Mutating a minibinder against orotidine 5'-phosphate decarboxylase

The target is orotidine 5'-phosphate decarboxylase from a marine sediment metagenome.

Target sequence: MGVVSKIKEASDLPIIADFKIADVPHTNQRIARCAYDAGADAVIAHAFVGRDSLEAIIKVAEEKGDRGVIVVPNMSHPGASMFIGSVSERMAKLAVDVGATGVIGPATRPKEIMALRSWVGKELLILTPGVGV

Starting binder: RRYKIFIIIHFGPGSDEDEHVDEAVELVKKDQKKAEELPSDDVVIAITIDPEKNEATLSIVIN

Predicted complex (target, then binder):
Amino acid sequence: MGVVSKIKEASDLPIIADFKIADVPHTNQRIARCAYDAGADAVIAHAFVGRDSLEAIIKVAEEKGDRGVIVVPNMSHPGASMFIGSVSERMAKLAVDVGATGVIGPATRPKEIMALRSWVGKELLILTPGVGV
Amino acid sequence: RRYKIFIIIHFGPGSDEDEHVDEAVELVKKDQKKAEELPSDDVVIAITIDPEKNEATLSIVIN
């Protein structure tokens, strides 16, 4: 976590710690606490771990001063279609239901981004990293 | 007001180490300066840092 605290010292920008958190509830809480205590403004977690594991992170985020939780409702590599791709709508809606700050979307797939927006509503943050300047 | 620029720090397996911290800080400073020079208020920009690879990527993030 030293890199988070050092970047926090060097920049006023919001810091998202991308651990792709994907564990049972109490382990998710330990990871989130560690990131927030290091100075992260938000963490990134997979939705496929289910409601209880996401809610565990949301609870820590609230305890640490309403920090951010960004949820991954799908992935963009071809293998994602084997399992998680078929339930991506359910996972995106779960992110909304638990009170996540935002979701991750695929930068190069505009139809999927449009679907994601329709599932999560107008207000939720959609982050689409990966397209260069 | 809304943030237009975010830093995303990617962590891989065994990435909880400080060996690349100073390099990551310099990458953030460089890319932040570049991002602040971009003229649009409607664009969300991510500075994505991978400390293990000593890589930084400046990308447009749609919100």
């Amino acid at each position: 976590m030293g890199v988070v605290s050092k970047i926090k010292e060097a920049s006023d920008l919001p810091i998202i710690a991308d651990f792709k958190i994907a564990d049972v509830p109490h382990t998710n809480q330990r990871i989130a606490r560690c990131a927030y205590d290091a100075g992260a403004d938000a963490v990134i977690a997979h939705a496929f771990v289910g409601r209880d594991s996401l809610e565990a992170i949301i609870k820590v985020a609230e305890e640490k001063g309403d920090r951010g939780v960004i949820v991954v409702p799908n992935m963009s590599h071809p293998g994602a279609s084997m399992f998680i791709g078929s339930v991506s709508e359910r996972m995106a809606k779960l992110a909304v239901d638990v009170g996540a700050t935002g979701v991750i979307g695929p930068a190069t797939r505009p139809k999927e981004i449009m679907a994601l927006r329709s599932w999560v509503g107008k207000e939720l943050l959609i982050l689409t990293p990966g397209v260069g300047v | 007001r809304r943030y237009k620029i975010f830093i995303i720090i990617h962590f891989g397996p065994g990435s909880d180490e400080d060996e690349h911290v100073d390099e990551a800080v310099e990458l953030v400073k460089k890319d932040q300066k570049k991002a602040e020079e971009l003229p649009s208020d409607d664009v969300v920009i991510a500075i994505t840092i991978d400390p293990e690879k000593n890589e930084a990527t400046l990308s447009i993030v749609i919100n």

All structures and binding outcomes here are computer predictions, not measurements.

In round 1, our model estimates that p.Ile5Met + p.Val28Ser diminishes binding, so the starting design remains the current lead. Binder Ile5, on the first strand, rests against target Leu13, and binder Val28, on the helix, against target Ile7. The mutant cannot be placed reliably. Disturbed hydrophobic packing is plausible, but neither mutation can be blamed alone.

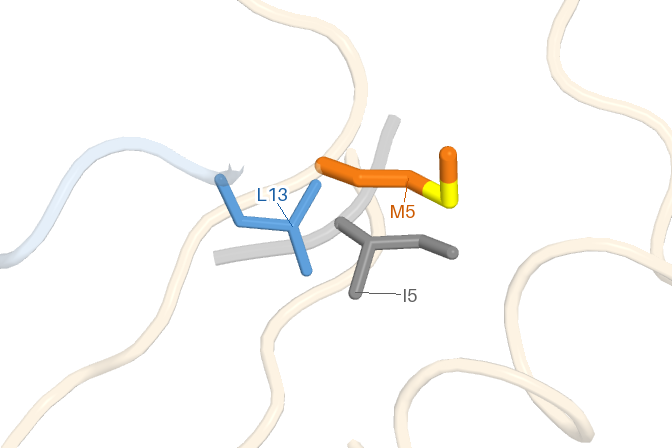
The p.Ile5Met site with target Leu13, showing the old side chain in gray, the new in orange and the target in blue. In every panel, a dashed line is a polar contact in that particular model; the text counts only contacts that most of the models share.

In round 2, p.Gln32His is expected to leave the binder holding the target less tightly. Gln32, on the binder's helix, hydrogen bonds to target Ser11 and lies against target Leu13. No dependable pose emerges, but histidine's rigid ring may be unable to reproduce glutamine's bond.

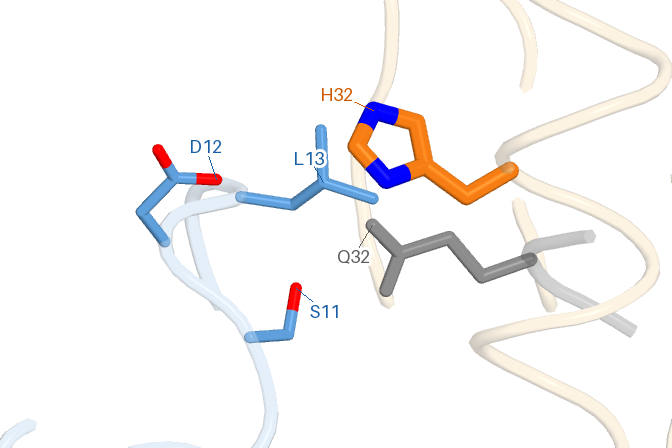
The p.Gln32His site with target Ser11, Asp12 and Leu13.

Relative to the current lead, round 3's p.Ile7Leu + p.Asn63Glu is predicted to bind worse. Binder Ile7, on the first strand, nestles among target Ile7, Leu13 and Ile15, while the binder's terminal Asn63 touches target Leu125 and hydrogen bonds to the Ile126 backbone. With the mutant's placement uncertain, either the altered branching or the added charge could be responsible.

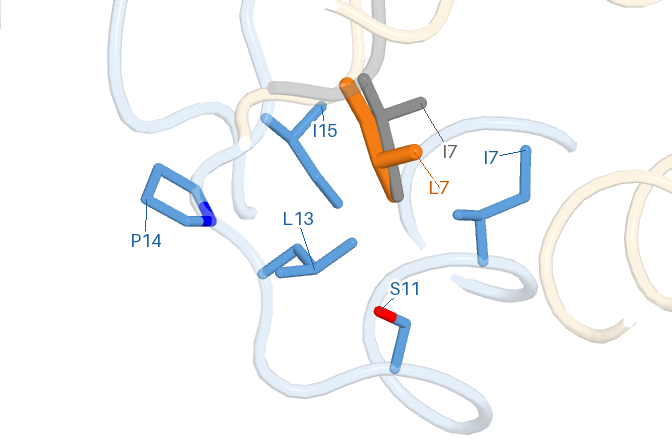
The p.Ile7Leu site with target Ile7, Leu13 and Ile15.

Round 4 puts p.Ile9Asp on the binder: predicted binding is down. Ile9 pairs its strand backbone with target Ile16 and Asp18, and its side chain meets target Val4, Ile7 and Ile15. The model finds no convincing pose, presumably because burying a charge there is costly.

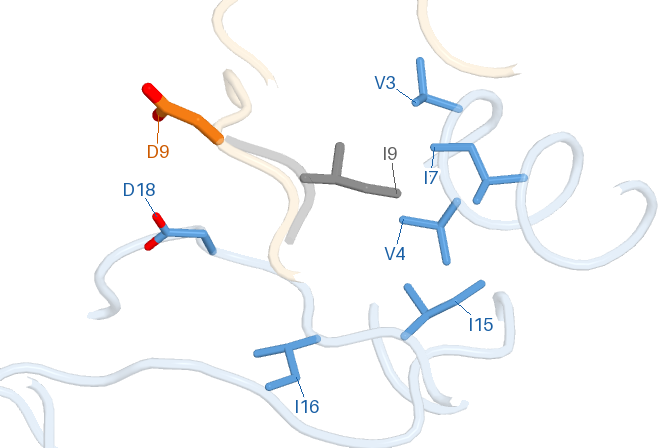
The p.Ile9Asp site with target Val4, Ile7 and Ile15.

In round 5, our model estimates that p.Ile7Thr weakens binding. Threonine keeps isoleucine's branching but is smaller and polar, which likely suits the greasy patch of target Ile7, Leu13 and Ile15 poorly. Its own contacts cannot be assigned reliably.

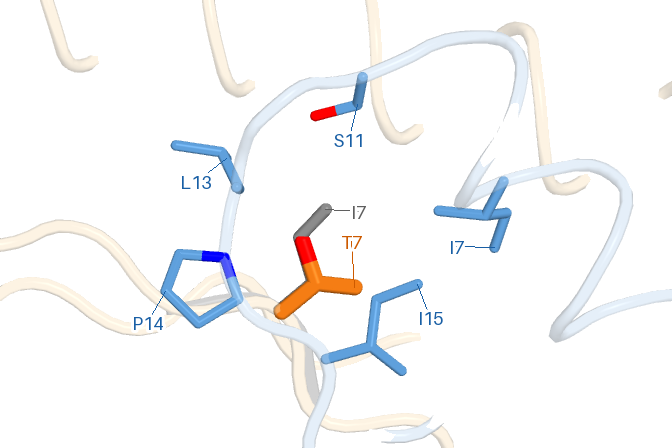
The p.Ile7Thr site with target Ile7, Leu13 and Ile15.

In round 6, p.Tyr3Pro + p.Val61Thr is expected to tighten binding, and both mutations enter the current lead. In a binder loop, Pro3 gives up tyrosine's contact with target Pro14. On the third strand, Val61 touches target Leu127 and Thr128, whereas Thr61 keeps only Thr128 and adds a hydrogen bond to it. Binder Phe6 also gains target Leu125 and Leu127, while binder Leu58 loses target Val133. The new hydroxyl may help, but its effect is not isolated.

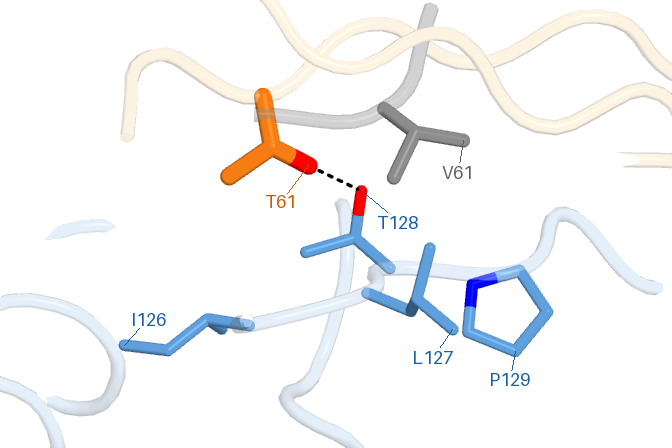
The p.Val61Thr site with target Leu127, Thr128 and Pro129.

Relative to the current lead, round 7's p.Asn63Gln is predicted to bind better, and it is kept. Like asparagine, Gln63 hydrogen bonds to target Arg117 and the Ile126 backbone, but it adds a backbone-mediated bond with Arg117. The extra methylene may let the binder's end settle more comfortably.

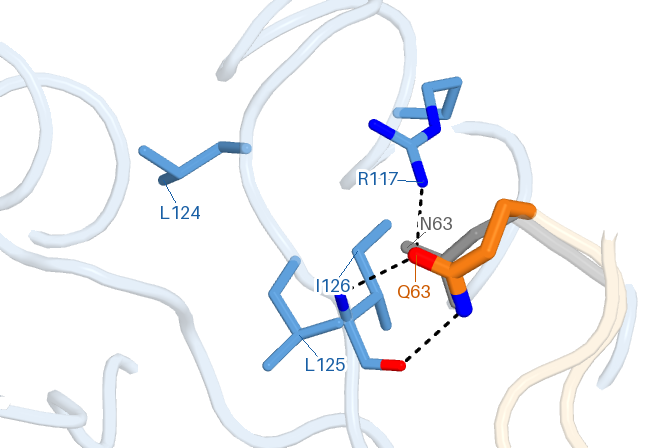
The p.Asn63Gln site with target Arg117 and Ile126.

Round 8 puts p.Gln32His on the updated binder: predicted binding is down versus the current lead. His32 still leans on target Leu13 but lacks glutamine's hydrogen bond to target Ser11, the likely cost. Binder Ile7 also loses touch with target Ile7.

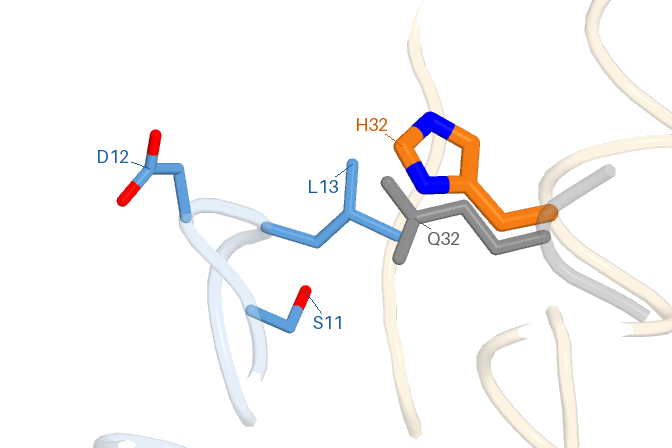
The p.Gln32His site with target Ser11, Asp12 and Leu13.

In round 9, our model estimates that p.Ile7His greatly diminishes binding. His7 preserves the backbone pairing with target Pro14 and Ile16 and even hydrogen bonds to target Ser11, but loses target Ile7. One added bond apparently cannot pay for a polar ring against target Leu13 and Ile15.

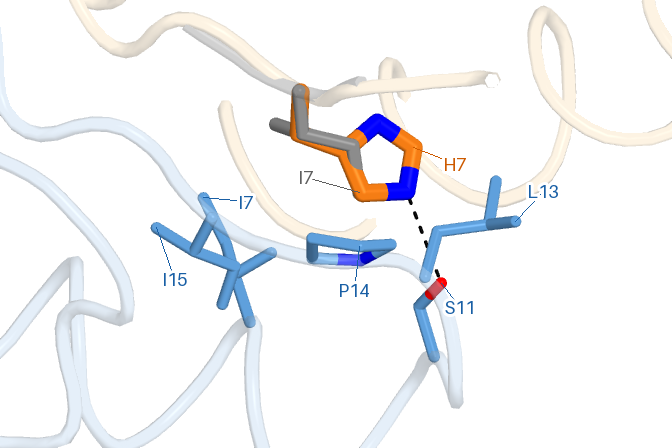
The p.Ile7His site with target Ile7, Ser11, Leu13 and Ile15.

In round 10, p.Asp18Trp is expected to loosen the binder's hold. Asp18, in a binder loop, only grazes target Gly2 and Val3. Tryptophan settles against Gly2, but a glycine offers little surface for so large a ring. Binder contacts with target Leu125 and Gly130 also disappear, which may contribute.

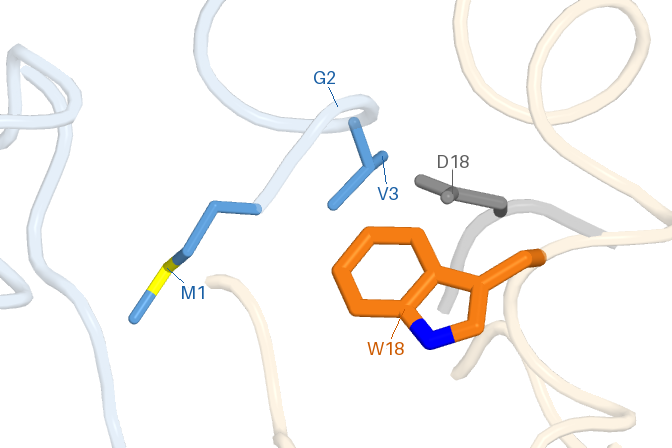
The p.Asp18Trp site with target Met1, Gly2 and Val3.

Relative to the current lead, round 11's p.Val21Ala is predicted to bind better, and it carries forward. Either residue at this helix position touches target Val3 and Lys6. With alanine, however, binder Asp22 forms a salt bridge to Lys6 and binder Asp18 hydrogen bonds to the Val3 backbone. The smaller side chain may let its neighbors approach.

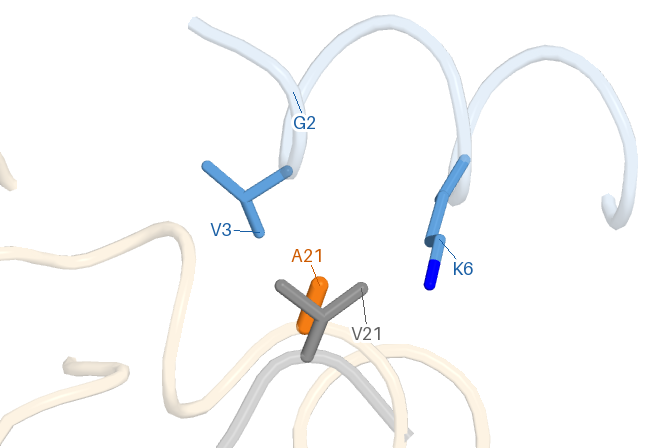
The p.Val21Ala site with target Gly2, Val3 and Lys6.

Round 12 puts p.Ala24Val on the binder: predicted binding is about flat, so the current lead stands. Ala24, on the helix, skims target Val3 and Ile7, and valine skims only Val3. A new contact between binder Pro51 and target Val3 brings no evident benefit.

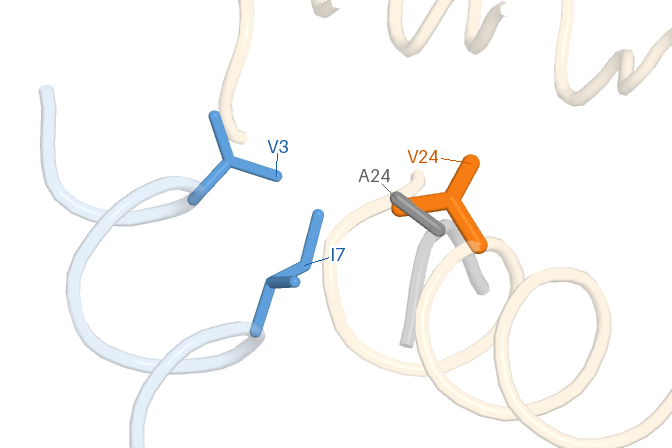
The p.Ala24Val site with target Val3 and Ile7.

In round 13, our model estimates that p.Ala46Asn + p.Lys53Arg boosts binding, and both join the current lead. On the second strand, Ala46 hardly reaches target Leu127, whereas Asn46 lies against target Pro129 and hydrogen bonds to its backbone. Binder His10 also gains target Pro129 and Val131. Binder loop position 53 makes no lasting target contact before or after, so the new amide is the likelier contributor, though it is not tested alone.

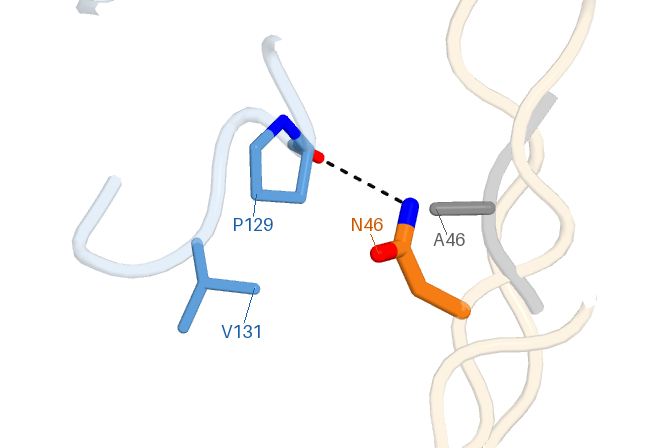
The p.Ala46Asn site with target Pro129 and Val131, with the old binder laid onto the new pose.

In round 14, p.Ala24Val is expected to leave the binder holding far less tightly. Valine now presses on target Val3 and Ile7, which alanine only brushes, while binder Ile9 loses target Val3 and binder Ile7 loses target Ile7. Bulk that is tolerated in round 12 seems to compete with the first strand in this newer arrangement.

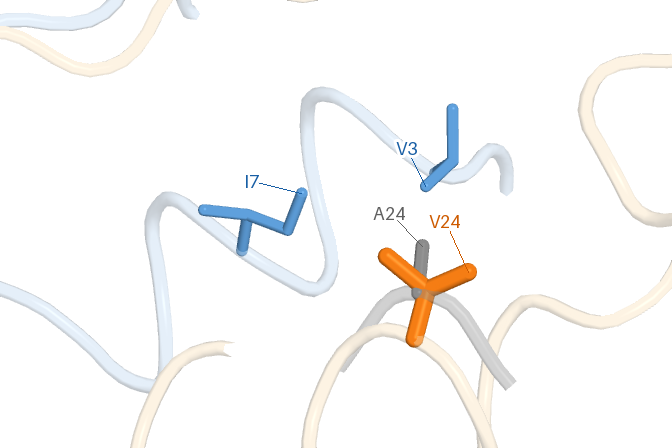
The p.Ala24Val site with target Val3 and Ile7.

Relative to the current lead, round 15's p.Thr61Val + p.Gln63Asn is predicted to bind far worse. By now binder Thr61 hydrogen bonds to the target's Pro129 backbone, and binder Gln63 to both the backbone and side chain of target Thr128. Restoring the starting residues removes these bonds, leaving Val61 against Thr128 and Asn63 just within reach of target Arg117. The hydroxyl, the longer amide or both appear important.

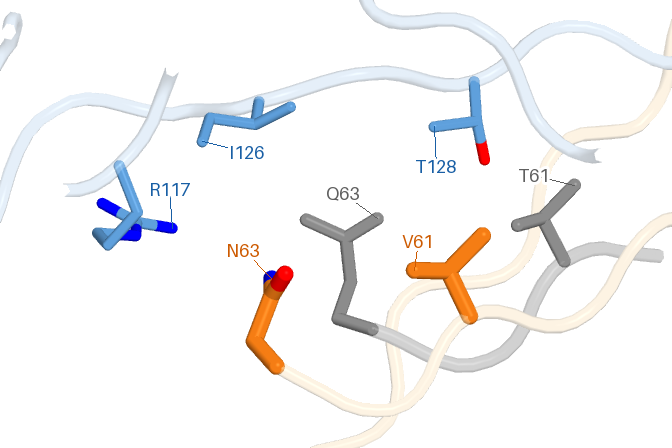
The p.Thr61Val + p.Gln63Asn sites with target Arg117, Ile126 and Thr128, with the old binder laid onto the new pose.

Round 16 puts p.Glu19Tyr on the binder: predicted binding is down. Both residues at this loop position make only glancing contact with target Val3, so local contacts do not explain the result. Farther away, binder Phe6 loses target Leu125 and binder Gln63 loses a bond to target Thr128.

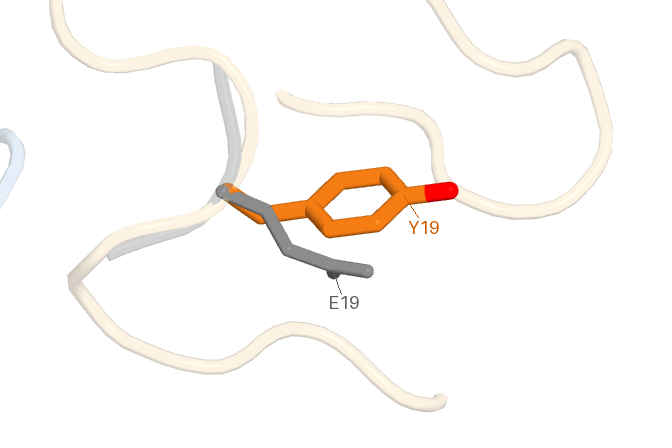
The p.Glu19Tyr site, with no target residue close enough to draw.

In round 17, our model estimates that p.Gln32His sharply reduces binding. Histidine again keeps target Leu13 while forfeiting the bond to target Ser11, and binder His10 loses target Val131. Packing alone seems insufficient at position 32.

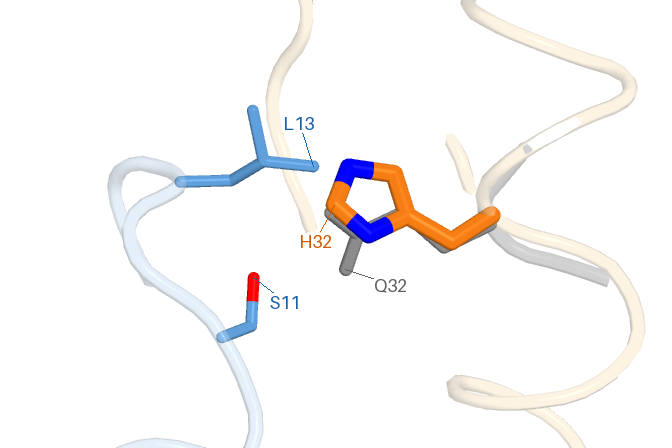
The p.Gln32His site with target Ser11 and Leu13.

In round 18, p.Ile9Lys is expected to leave binding much weaker. Ile9 is surrounded by target Val3, Val4, Ile7 and Ile15, and the lysine mutant has no trustworthy pose. Together with the aspartate result, this suggests that the hydrophobic cluster rejects either charge.

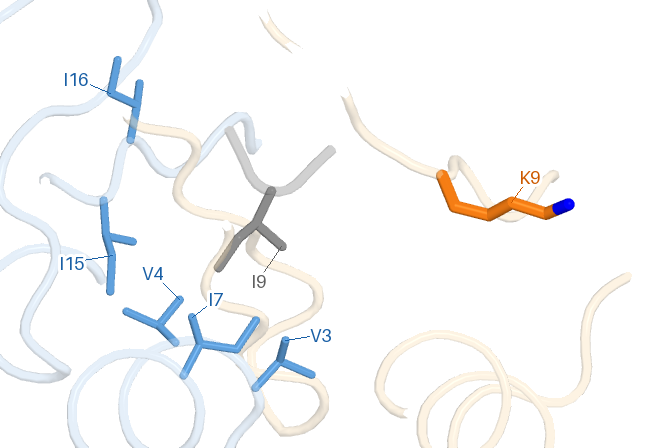
The p.Ile9Lys site with target Val3, Val4, Ile7 and Ile15, with the variant laid onto the earlier design's pose.

Relative to the current lead, round 19's p.Ala24Val + p.Gln32His is predicted to bind far worse. Val24 turns a light touch on target Ile7 into full contact as binder Ile7 loses that partner, and His32 lacks the bond to target Ser11. Each mutation alone is predicted to hurt this lead badly, so both likely contribute.

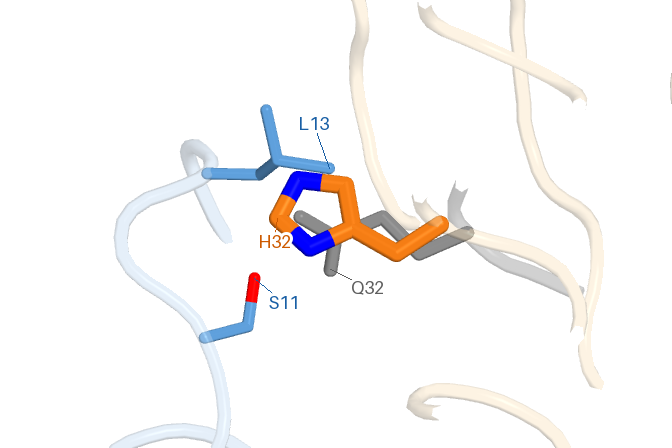
The p.Gln32His site with target Ser11 and Leu13.

The best design overall comes from round 13 and is predicted to bind far better than the start, with a confidently modelled interface. It carries p.Tyr3Pro + p.Val21Ala + p.Ala46Asn + p.Lys53Arg + p.Val61Thr + p.Asn63Gln.

Final binder: RRPKIFIIIHFGPGSDEDEHADEAVELVKKDQKKAEELPSDDVVINITIDPERNEATLSITIQ

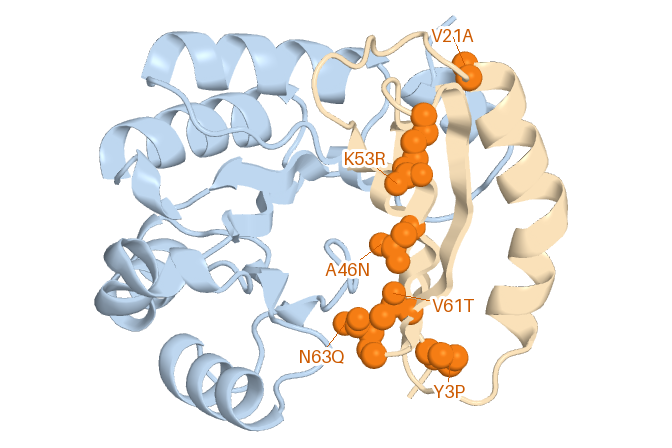
The final complex, with the target pale blue, the binder pale orange and side chains that differ from the start as orange spheres.

For this target, the predictions favor a binder strand that pairs backbone to backbone with target Pro14, Ile16 and Asp18, with isoleucines at binder positions 7 and 9 covering the adjacent hydrophobic patch. Binder Phe6 and Phe11 extend that packing, though neither is varied here. On the binder's helix, the predictions favor small alanines at 21 and 24, with Asp22 reaching target Lys6, and glutamine at 32 for target Ser11. Around target Thr128 and Pro129, they favor neutral hydrogen bonding side chains, here binder Asn46, Thr61 and Gln63, although only Gln63 is tested singly.

The predictions argue against polar or charged residues at binder positions 7 and 9, histidine at 32, large aromatics at loop positions 18 and 19, and extra bulk at 24 in the final arrangement.